# Reshaping an antibody against a Methylobacterium metallophosphoesterase

Our target was a metallophosphoesterase family protein from Methylobacterium: MAEAWNATVRPGDTVYHLGDFALSRDAAAIERAFRRLNGRKILIVGNHDRRGRRLPWAEQHEGIREISVEGRHLVLCHYPLRSWARAFRGSLHLFGHTHGRLPGTTQSCDVGVDVWGYRPVSLSAVIDAMALSDTRPEELRTA

Our starting binder was an antibody Fv: VH: QVQLQQSGPELVRPGASVKMSCKASGYTVTDHLTHWVKQRPGQALEWIGMILELFDKKTLNQKFRGKATLNVDKSSNTAYMQLSSLTSEDSAVYYCARMQQYFQYWGQGTTLTVSS VL: DIQMTQSPASLSASVGETVTITCRASENIYYDLTWYQQKQGKSPQLLVYNADSLAEGVPSRFSGSGSGTQFSLKINSLQPEDFGGYFCQHQQSGRATFGGGTKLEVK

Predicted structure:
């Protein structure tokens, strides 16, 4: 994981991890692995993050986190949402938890590292994946 | 700084093939959607197709099947379009463009003239 | 396939006038409509995305509106640099569809 992560993430990058950062019961090994990972790391807390929350994350957030990046409104949550703020206005929903079992839509995507080859994925790659989807968000579908 | 630099003008005979290039800078061409668009003089834009190497995806407008072939080369960070069996109807300006929900970055265009 | 019907095909106007260009989608595309400007001999440039959001650096005299199947681009108080081509665009599943274009000419 550290090698794949660092091949993608530069030291100046910010990475949002959408939860379930729990690899080993060895706390020292987990912390050594975490310290080797490039970038400023922000956790959106998942349901299996009890040990992972003790790591030196730059920020931690429970529930829903809304951010703006490069003029795009993003709705981040560990869990996939059926509806989210400004979905009709093109806001994008990024989630984890489902380990690739819930397919993305034109405006939502599972961005868990296990879905993306155990490395972080850029916002650009996620937007391109959503652009190729045939499925609109549930709220926007025509009957 | 994102830029798309297209190859220079082409003058070719009917029946020939031509290969145009679109060199990307400021990003990795294989990681983004690259679209190709045709515009004949005084006419509307016509979508040719797109390629996204990251997902091994190529899609062509049905009108250009058998006419256009899209490829990318990671080592040179360049997208390519080949047009075959050229006729005067293929005389146009051809654009490459990068898409992120919309076409924010366009190449400067390659003028193709097919003349006897 | 979604078709984009743009009108008018050409338009004559004077500096200082206000003009409106329309784009109709063959089915509901919500707010997923983009406007571009193309000056003679140049590549297109982004004006409006998501129907009504101005791209960075675009003057506030430009505005987009609409949703569903009907969309408009309005240019208030035309300036000399505003004459040229305009077109709408929609994309779905990696496929792009363009309107037929509007040529805005000085009267």
């Amino acid at each position: 994981m550290a090698e794949a992560w660092n091949a993608t993430v530069r030291p100046g990058d910010t990475v949002y991890h959408l939860g379930d950062f729990a690899l080993s019961r060895d706390a020292a090994a987990i912390e050594r692995a975490f310290r080797r990972l490039n970038g400023r790391k922000i956790l959106i807390v998942g349901n299996h993050d009890r040990r992972g929350r003790r790591l030196p994350w730059a920020e931690q957030h429970e529930g829903i986190r809304e951010i703006s990046v490069e003029g795009r409104h993003l709705v981040l949550c560990h869990y996939p949402l059926r509806s989210w703020a400004r979905a009709f206005r093109g806001s994008l929903h990024l989630f984890g938890h489902t380990h690739g079992r819930l397919p993305g839509t034109t405006q939502s995507c599972d961005v868990g590292v296990d879905v993306w080859g155990y490395r972080p994925v850029s916002l650009s790659a996620v937007i391109d994946a959503m652009a190729l989807s045939d499925t609109r968000p549930e709220e926007l579908r025509t009957a | 700084q994102v830029q798309l630099q297209q190859s220079g003008p082409e003058l070719v005979r009917p029946g020939a093939s031509v290969k145009m290039s679109c060199k990307a800078s400021g990003y990795t061409v294989t990681d983004h959607l690259t679209h190709w668009v045709k515009q004949r003089p005084g006419q509307a834009l016509e979508w040719i197709g797109m390629i996204l190497e990251l997902f091994d995806k190529k899609t062509l407008n049905q009108k250009f099947r058998g006419k256009a072939t899209l490829n990318v080369d990671k080592s040179s960070n360049t997208a390519y379009m080949q047009l075959s069996s050229l006729t005067s109807e293929d005389s146009a300006v051809y654009y490459c463009a990068r898409m992120q929900q919309y076409f924010q970055y366009w190449g400067q265009g390659t003028t193709l003239t097919v003349s006897s | 396939d979604i078709q984009m019907t743009q009108s008018p095909a050409s338009l004559s106007a004077s500096v200082g006038e206000t003009v409106t260009i329309t784009c109709r989608a063959s089915e509901n595309i919500y707010y997923d409509l983009t406007w571009y400007q193309q000056k003679q001999g140049k590549s297109p440039q982004l004006l409006v995305y998501n129907a009504d959001s101005l791209a960075e650096g675009v003057p506030s005299r430009f505005s987009g509106s609409g949703s569903g199947t009907q969309f408009s681009l309005k240019i208030n108080s035309l300036q000399p640099e505003d004459f040229g081509g305009y077109f709408c665009q929609h994309q779905q599943s990696g496929r792009a569809t363009f309107g037929g274009g509007t040529k805005l000419e000085v009267k």

The site centered on a helix bearing Ser124, Ile127, Asp128, Ala131 and Leu132. Around it lay Arg72 on a strand, and Trp116, Arg119, Asp134 and Arg136 in loops.

Antibody residues are marked heavy or light, and all others are the target's. Numbering is sequential along each chain. Every structure and outcome here was computed, not measured. Each variant was built on, and compared with, the best design so far, the incumbent.

## Heavy Leu52Ile + heavy Phe55Ile + light Tyr31His + light Asp52Tyr

Heavy Leu52 grazed Asp128 and Leu132, and heavy Phe55 rested on Trp116 and Ala129. Light Tyr31 met Phe88 and Arg89, and light Asp52 formed a salt bridge with Arg89. Predicted binding was reduced. No reliable pose emerged, leaving the cause open.

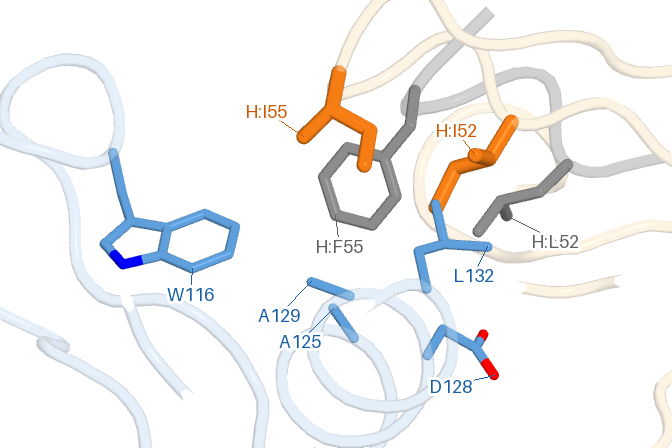
Heavy Phe55Ile + heavy Leu52Ile near Trp116 and Leu132, with old side chains gray, new ones orange and target residues blue. Each close-up shows one of several predicted models, with close polar atoms joined by dashes; a bond that most other predictions lack is treated as absent in the text.

## Heavy Leu33Val + heavy Phe55Met + light Asn50Asp + light Ser93His

Heavy Leu33 touched Asp128, heavy Phe55 met Trp116 and Ala129, and light Asn50 brushed Arg89. Light Ser93 hydrogen-bonded to Ala131, Ser133 and Asp134. Predicted affinity fell. The pose was uncertain, though histidine may have been too bulky beside that loop.

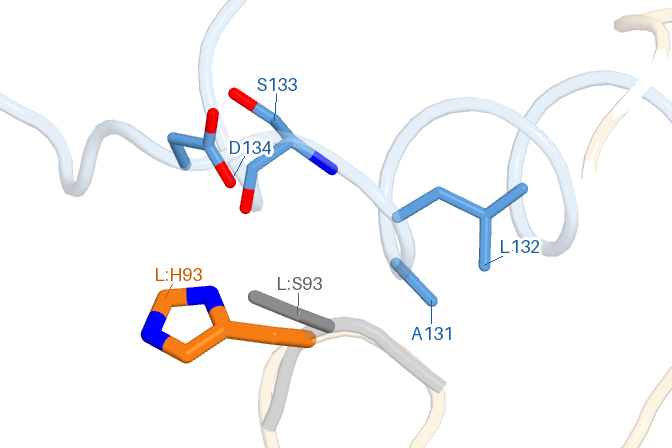
Light Ser93His beside Ala131, Ser133 and Asp134.

## Heavy Asp31Tyr + light Tyr30Phe + light Ser93Asp

Heavy Asp31 skimmed Asp128, and light Ser93 bonded to Ala131, Ser133 and Asp134. Light Tyr30 lay against Arg136 and Leu140, hydrogen-bonding to the latter's backbone. Predicted affinity decreased sharply. The antibody could not be placed reliably, so repulsion between the new aspartate and Asp134 remained a guess.

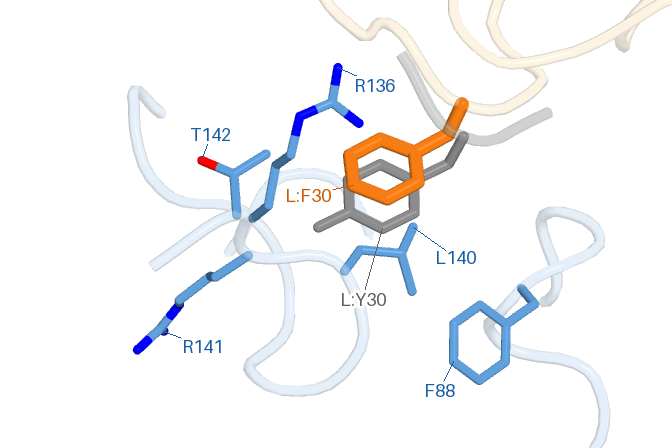
Light Tyr30Phe near Phe88, Arg136 and Leu140.

## Light Asn28Ser + light Tyr31Lys + light Asp52Glu

Light Asn28 just reached Arg136, light Tyr31 met Phe88 and Arg89, and light Asp52 paired with Arg89. Predicted binding was essentially unchanged. None of the new residues held a steady contact, while heavy Gln100 gained hydrogen bonds to Ser124 and Asp128. The Arg89 patch therefore seemed dispensable, or its loss was offset at the helix.

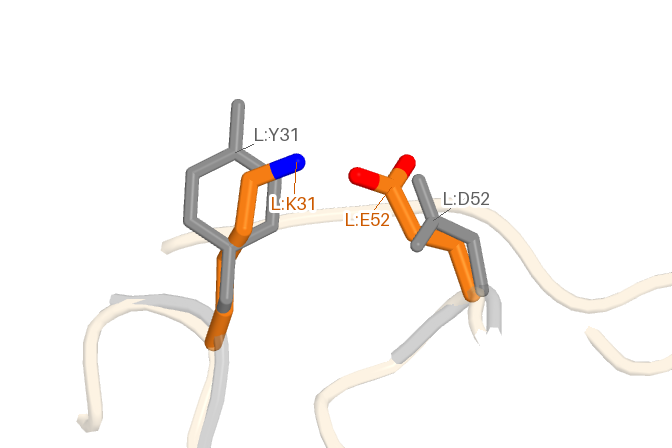
Light Tyr31Lys + light Asp52Glu, with the old binder laid onto the new pose and no target residue close enough to draw.

## Heavy Arg98Gln + light Asp52Val

Heavy Arg98 grazed Ser124, and light Asp52 had its salt bridge to Arg89. Predicted affinity stayed about level, so the starting design remained the incumbent. Heavy Gln98 hydrogen-bonded to Ser124, while light Val52 found no steady partner. Again, gains at the helix may have balanced losses at Arg89.

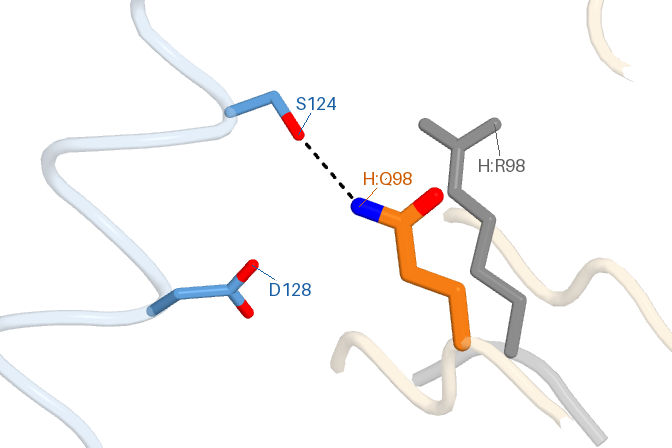
Heavy Arg98Gln beside Ser124 and Asp128.

## Heavy Leu54Thr + heavy Phe55Lys

In CDR-H2, heavy Leu54 had no steady contact, and heavy Phe55 leaned on Trp116 and Ala129. Predicted binding was improved, and this variant became the incumbent. Heavy Thr54 remained free, while heavy Lys55 lay against Trp116 and Leu132. Lysine may have covered these nonpolar residues with its carbon chain while keeping its charge in water, but neither swap was tested alone.

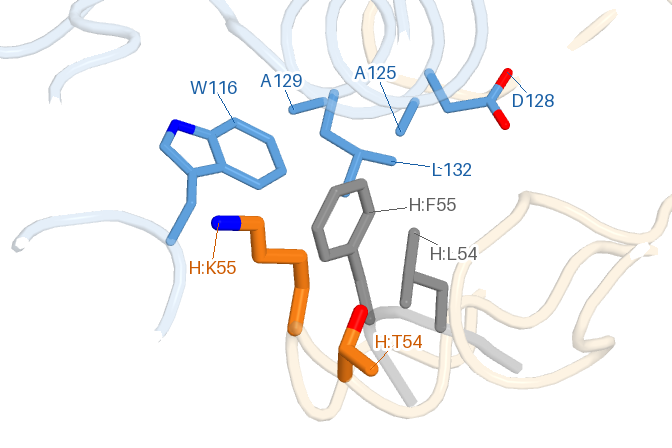
Heavy Phe55Lys + heavy Leu54Thr near Trp116, Ala129 and Leu132.

## Heavy Phe103Ile + light Asp52Ile + light Gly94Leu

Heavy Phe103 covered Leu123, Ser124 and Ile127, and light Asp52 paired with Arg89. Light Gly94 made a backbone-to-backbone hydrogen bond with Ala131. This variant was expected to be a far weaker binder, and its pose was unresolved. Glycine permits close approaches and unusual backbone angles, which leucine may have prevented.

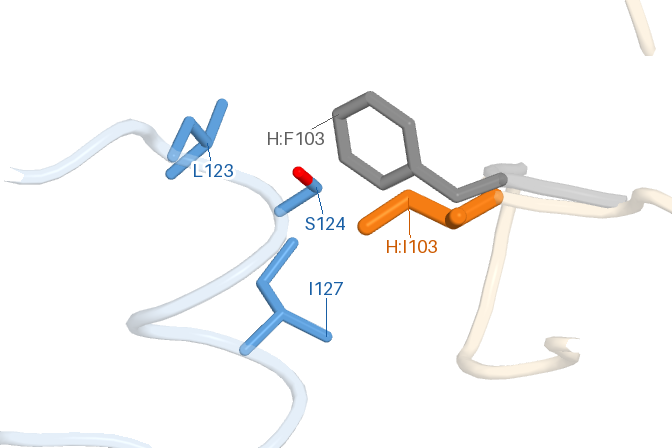
Heavy Phe103Ile near Leu123, Ser124 and Ile127, with the variant laid onto the earlier pose.

## Heavy Leu33Ile + heavy Leu52Met + light Ser93Ala

Heavy Leu33 touched Asp128 and Leu132, its backbone bonding to Asp128. Heavy Leu52 met only Leu132, and light Ser93 hydrogen-bonded to Ser133 and Asp134. Predicted affinity rose, and all three swaps were kept.

The pose shifted. Heavy Ile33 preserved the old contacts, heavy Met52 spread across Trp116, Asp128, Ala129 and Leu132, and light Ala93 simply rested against Asp134. Heavy His32 traded its hydrogen bond with Asp128 for bonds to Ser124 and the Ala125 backbone. Flexible methionine plausibly fitted the largely nonpolar patch better than branched leucine, though its share of the gain was unknown.

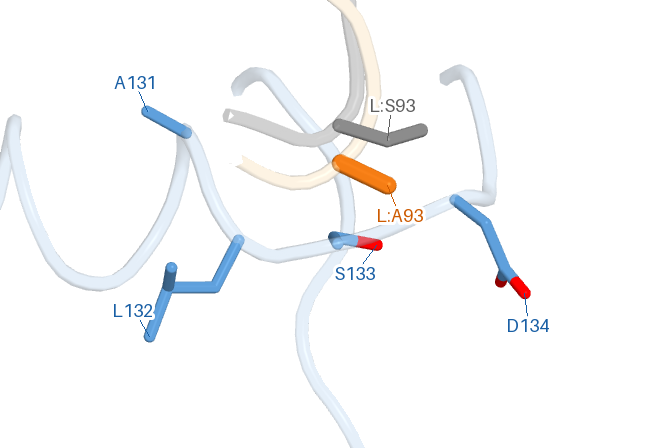
Light Ser93Ala beside Ser133 and Asp134.

## Heavy Asp56Ser + heavy Gln100Arg + light Tyr30Arg + light Gln91Lys

Heavy Gln100 lay along Ile127 and hydrogen-bonded to Asp128 and the Ser124 backbone. Light Tyr30 touched Arg136, while heavy Asp56 and light Gln91 had no lasting partners. Predicted affinity increased, giving us a new incumbent.

Heavy Arg100 formed a salt bridge with Asp128 and still lay against Ser124 and Ile127. That pairing may have helped, but there were apparent costs. Heavy Arg100 sat near the like-charged Arg72, light Arg30 met Arg136, and light Asp32 lost its salt bridge to Arg136. The other two swaps made no steady contact, so the contacts explained the gain only partly.

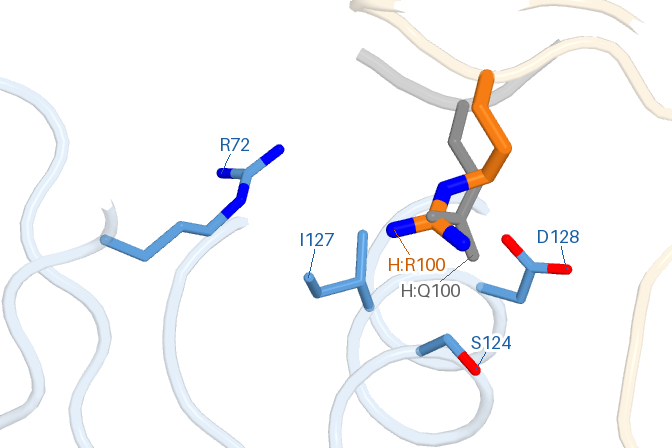
Heavy Gln100Arg among Arg72, Ser124, Ile127 and Asp128.

## Heavy Arg100Tyr + light Gly94Arg

Heavy Arg100 held that bridge to Asp128, and light Gly94 bonded to Ala131. Predicted binding was greatly reduced, with no dependable pose. Tyrosine could not supply the charge, and arginine may have crowded the glycine's backbone contact.

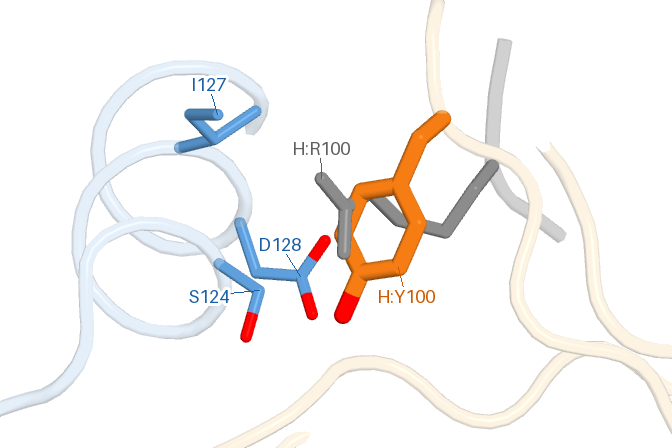
Heavy Arg100Tyr beside Ser124, Ile127 and Asp128.

## Heavy Ile33Lys + heavy Lys55Met + heavy Tyr102Met + light Arg30Trp

Heavy Ile33 sat on Asp128 and Leu132, heavy Lys55 on Trp116 and Ala129, heavy Tyr102 on Arg72, and light Arg30 on Arg136. Predicted affinity fell steeply. The new contacts were uncertain, but burying a charge against Leu132 was one possible cause.

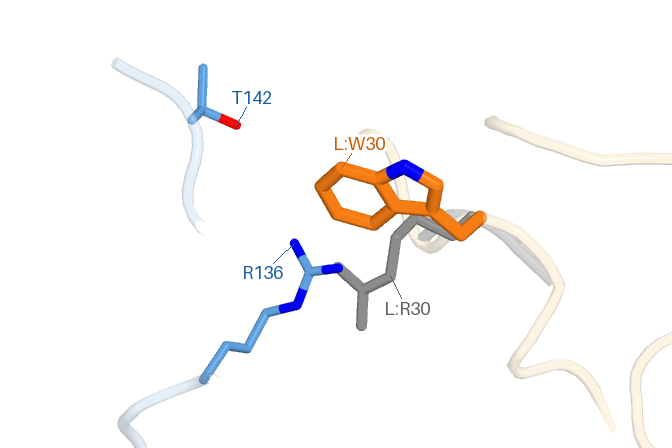
Light Arg30Trp near Arg136 and Thr142, with the variant laid onto the earlier pose.

## Heavy Asp31Tyr + heavy Gln101Ile + heavy Tyr102Ser + light Ala93Arg

By now heavy Asp31 formed a salt bridge with Arg119. Heavy Gln101 hydrogen-bonded to Arg72, heavy Tyr102 leaned on it, and light Ala93 touched Asp134. The result was expected to be a much weaker binder. Without a trustworthy pose, lost polar partners and added bulk beside Asp134 were both suspects.

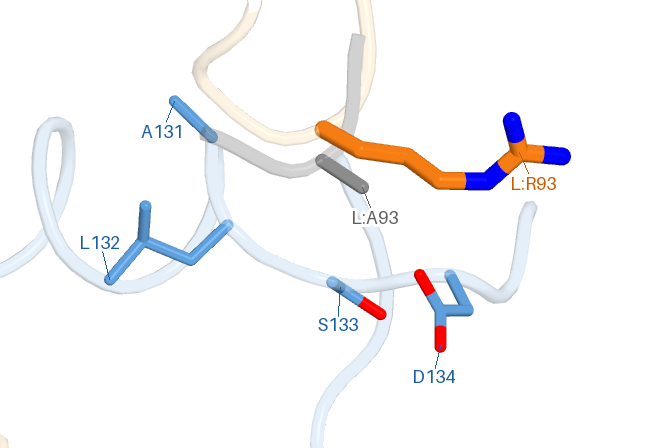
Light Ala93Arg beside Ala131, Ser133 and Asp134.

## Heavy Thr54Ile + heavy Tyr102Arg

In the incumbent, heavy Thr54 touched Trp116 and heavy Tyr102 touched Arg72. Predicted binding was about the same, and neither swap was kept. Heavy Ile54 still met Trp116, and heavy Arg102 hydrogen-bonded to the Glu70 backbone. Light Ala93 gained a backbone bond to Ala131 while heavy Arg100 lost its salt bridge, perhaps an even trade.

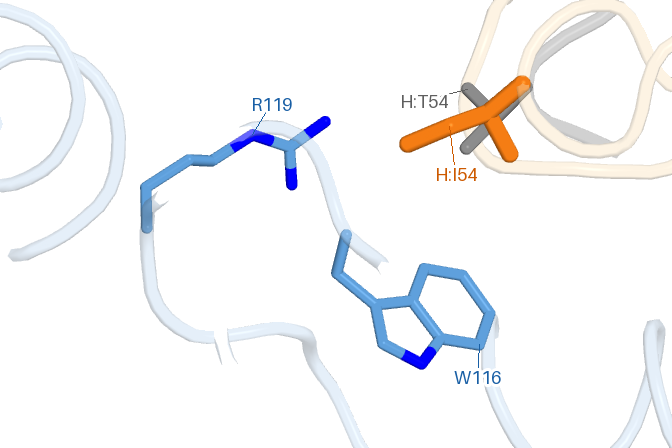
Heavy Thr54Ile near Trp116 and Arg119.

## Heavy Thr54Lys + light Arg30Phe

Heavy Thr54 rested against Trp116, and light Arg30 against Arg136. Predicted affinity decreased greatly. Light Phe30 reached Phe88, Arg136 and Leu140, but heavy Lys54 came close to Arg119, which lost its salt bridge with heavy Asp31. Since isoleucine had been tolerated at heavy 54, charge repulsion was a plausible, unproven cause.

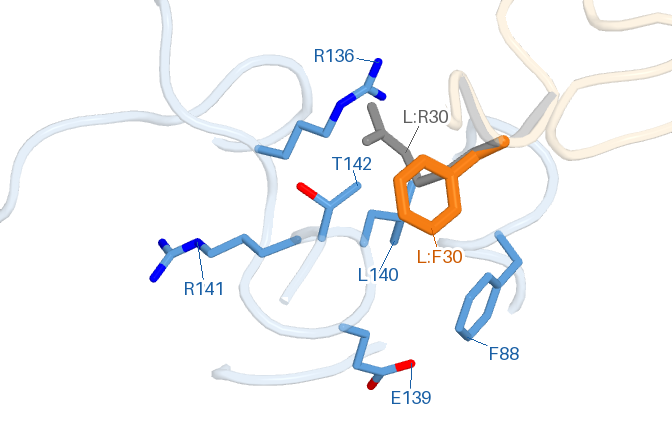
Light Arg30Phe near Phe88, Arg136 and Leu140, with the old binder laid onto the new pose.

## Heavy Lys55Trp + light Gly94Phe

Heavy Lys55 lay on Trp116 and Ala129, and light Gly94 held the Ala131 backbone. Predicted binding was severely reduced, and no convincing pose appeared. Either large ring could have interfered, though the drop echoed the earlier replacements of this glycine.

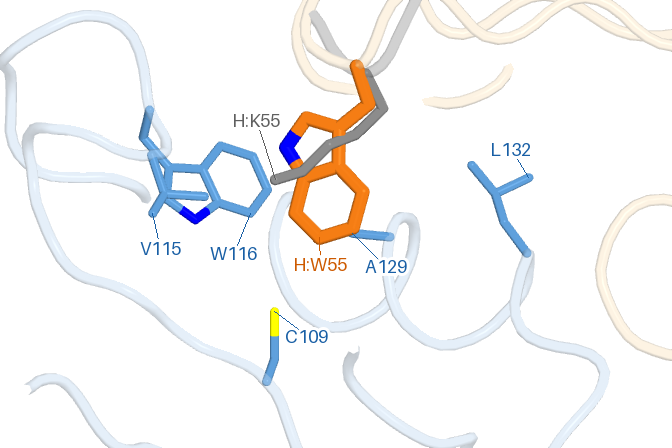
Heavy Lys55Trp near Trp116, Ala129 and Leu132, with the variant laid onto the earlier pose.

## Heavy Arg98Leu + heavy Arg100Lys + light Arg30Pro + light Gly94Arg

Heavy Arg98 skimmed Ser124 and Asp128, heavy Arg100 paired with Asp128, light Arg30 met Arg136, and light Gly94 bonded to Ala131. Predicted affinity fell far below the incumbent's. The pose was unreliable, and losing the glycine was again one possible reason among several.

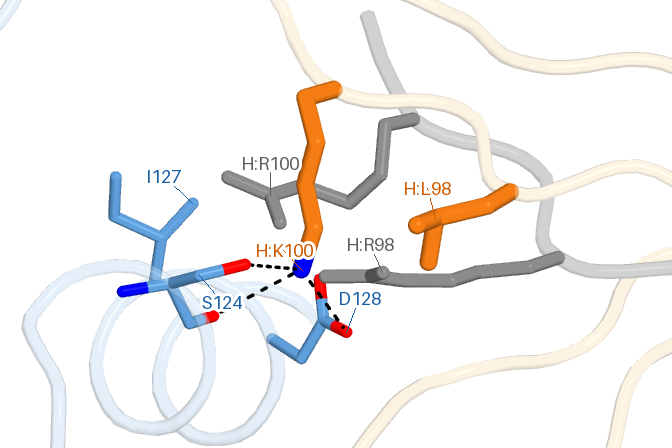
Heavy Arg100Lys + heavy Arg98Leu beside Ser124, Ile127 and Asp128.

## Heavy His32Arg + light Arg30Lys

Heavy His32 nestled against Ser124, Ala125 and Asp128, hydrogen-bonding to Ser124 and the Ala125 backbone. Light Arg30 touched Arg136. A far weaker binder was predicted, with no clear pose. The light swap conserved charge, so the likelier problem was a long arginine disturbing histidine's compact fit.

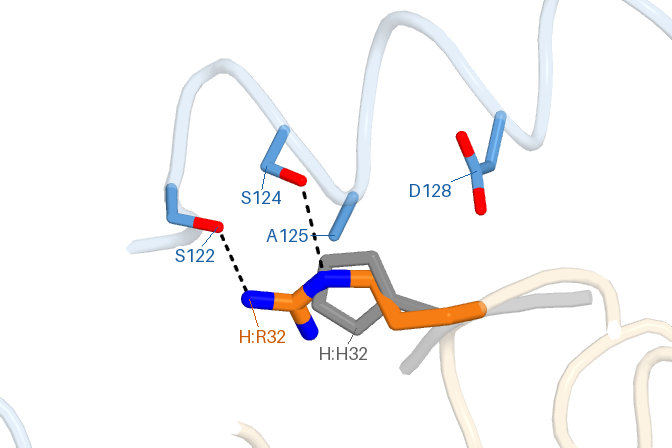
Heavy His32Arg near Ser124, Ala125 and Asp128.

## What this target wanted

The best design was the incumbent left by the ninth variant: VH: QVQLQQSGPELVRPGASVKMSCKASGYTVTDHITHWVKQRPGQALEWIGMIMETKSKKTLNQKFRGKATLNVDKSSNTAYMQLSSLTSEDSAVYYCARMRQYFQYWGQGTTLTVSS VL: DIQMTQSPASLSASVGETVTITCRASENIRYDLTWYQQKQGKSPQLLVYNADSLAEGVPSRFSGSGSGTQFSLKINSLQPEDFGGYFCQHKQAGRATFGGGTKLEVK

Its heavy chain carried Leu33Ile + Leu52Met + Leu54Thr + Phe55Lys + Asp56Ser + Gln100Arg, and its light chain Tyr30Arg + Gln91Lys + Ser93Ala. Predicted binding was greatly improved over the start, with moderate confidence in the modelled interface.

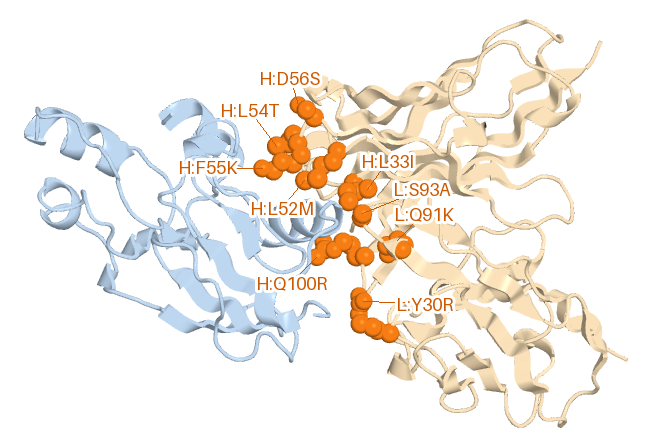
The whole final complex, with the target pale blue, the binder pale orange and side chains that differ from the start as orange spheres.

Because swaps always came in groups, the lessons were inferences. The predictions favored a close grip on the helix, with compact, hydrogen-bonding heavy His32 at Ser124 and long, positive heavy Arg100 at Asp128. Over Trp116, Ala129 and Leu132, they favored nonpolar contact from heavy Ile33, heavy Met50, heavy Met52 and the stem of heavy Lys55. At the edges, acidic heavy Asp31 met Arg119, while polar heavy Gln101 and aromatic heavy Tyr102 met Arg72. Beside Ala131 and Asp134, small residues fared best: light Ala93 and light Gly94.

Contacts with Arg89 appeared optional. The predictions disfavored variants that put anything larger than serine at light 93, replaced light Gly94, or introduced tyrosine at heavy 31 or a positive charge at heavy 32, 33 or 54.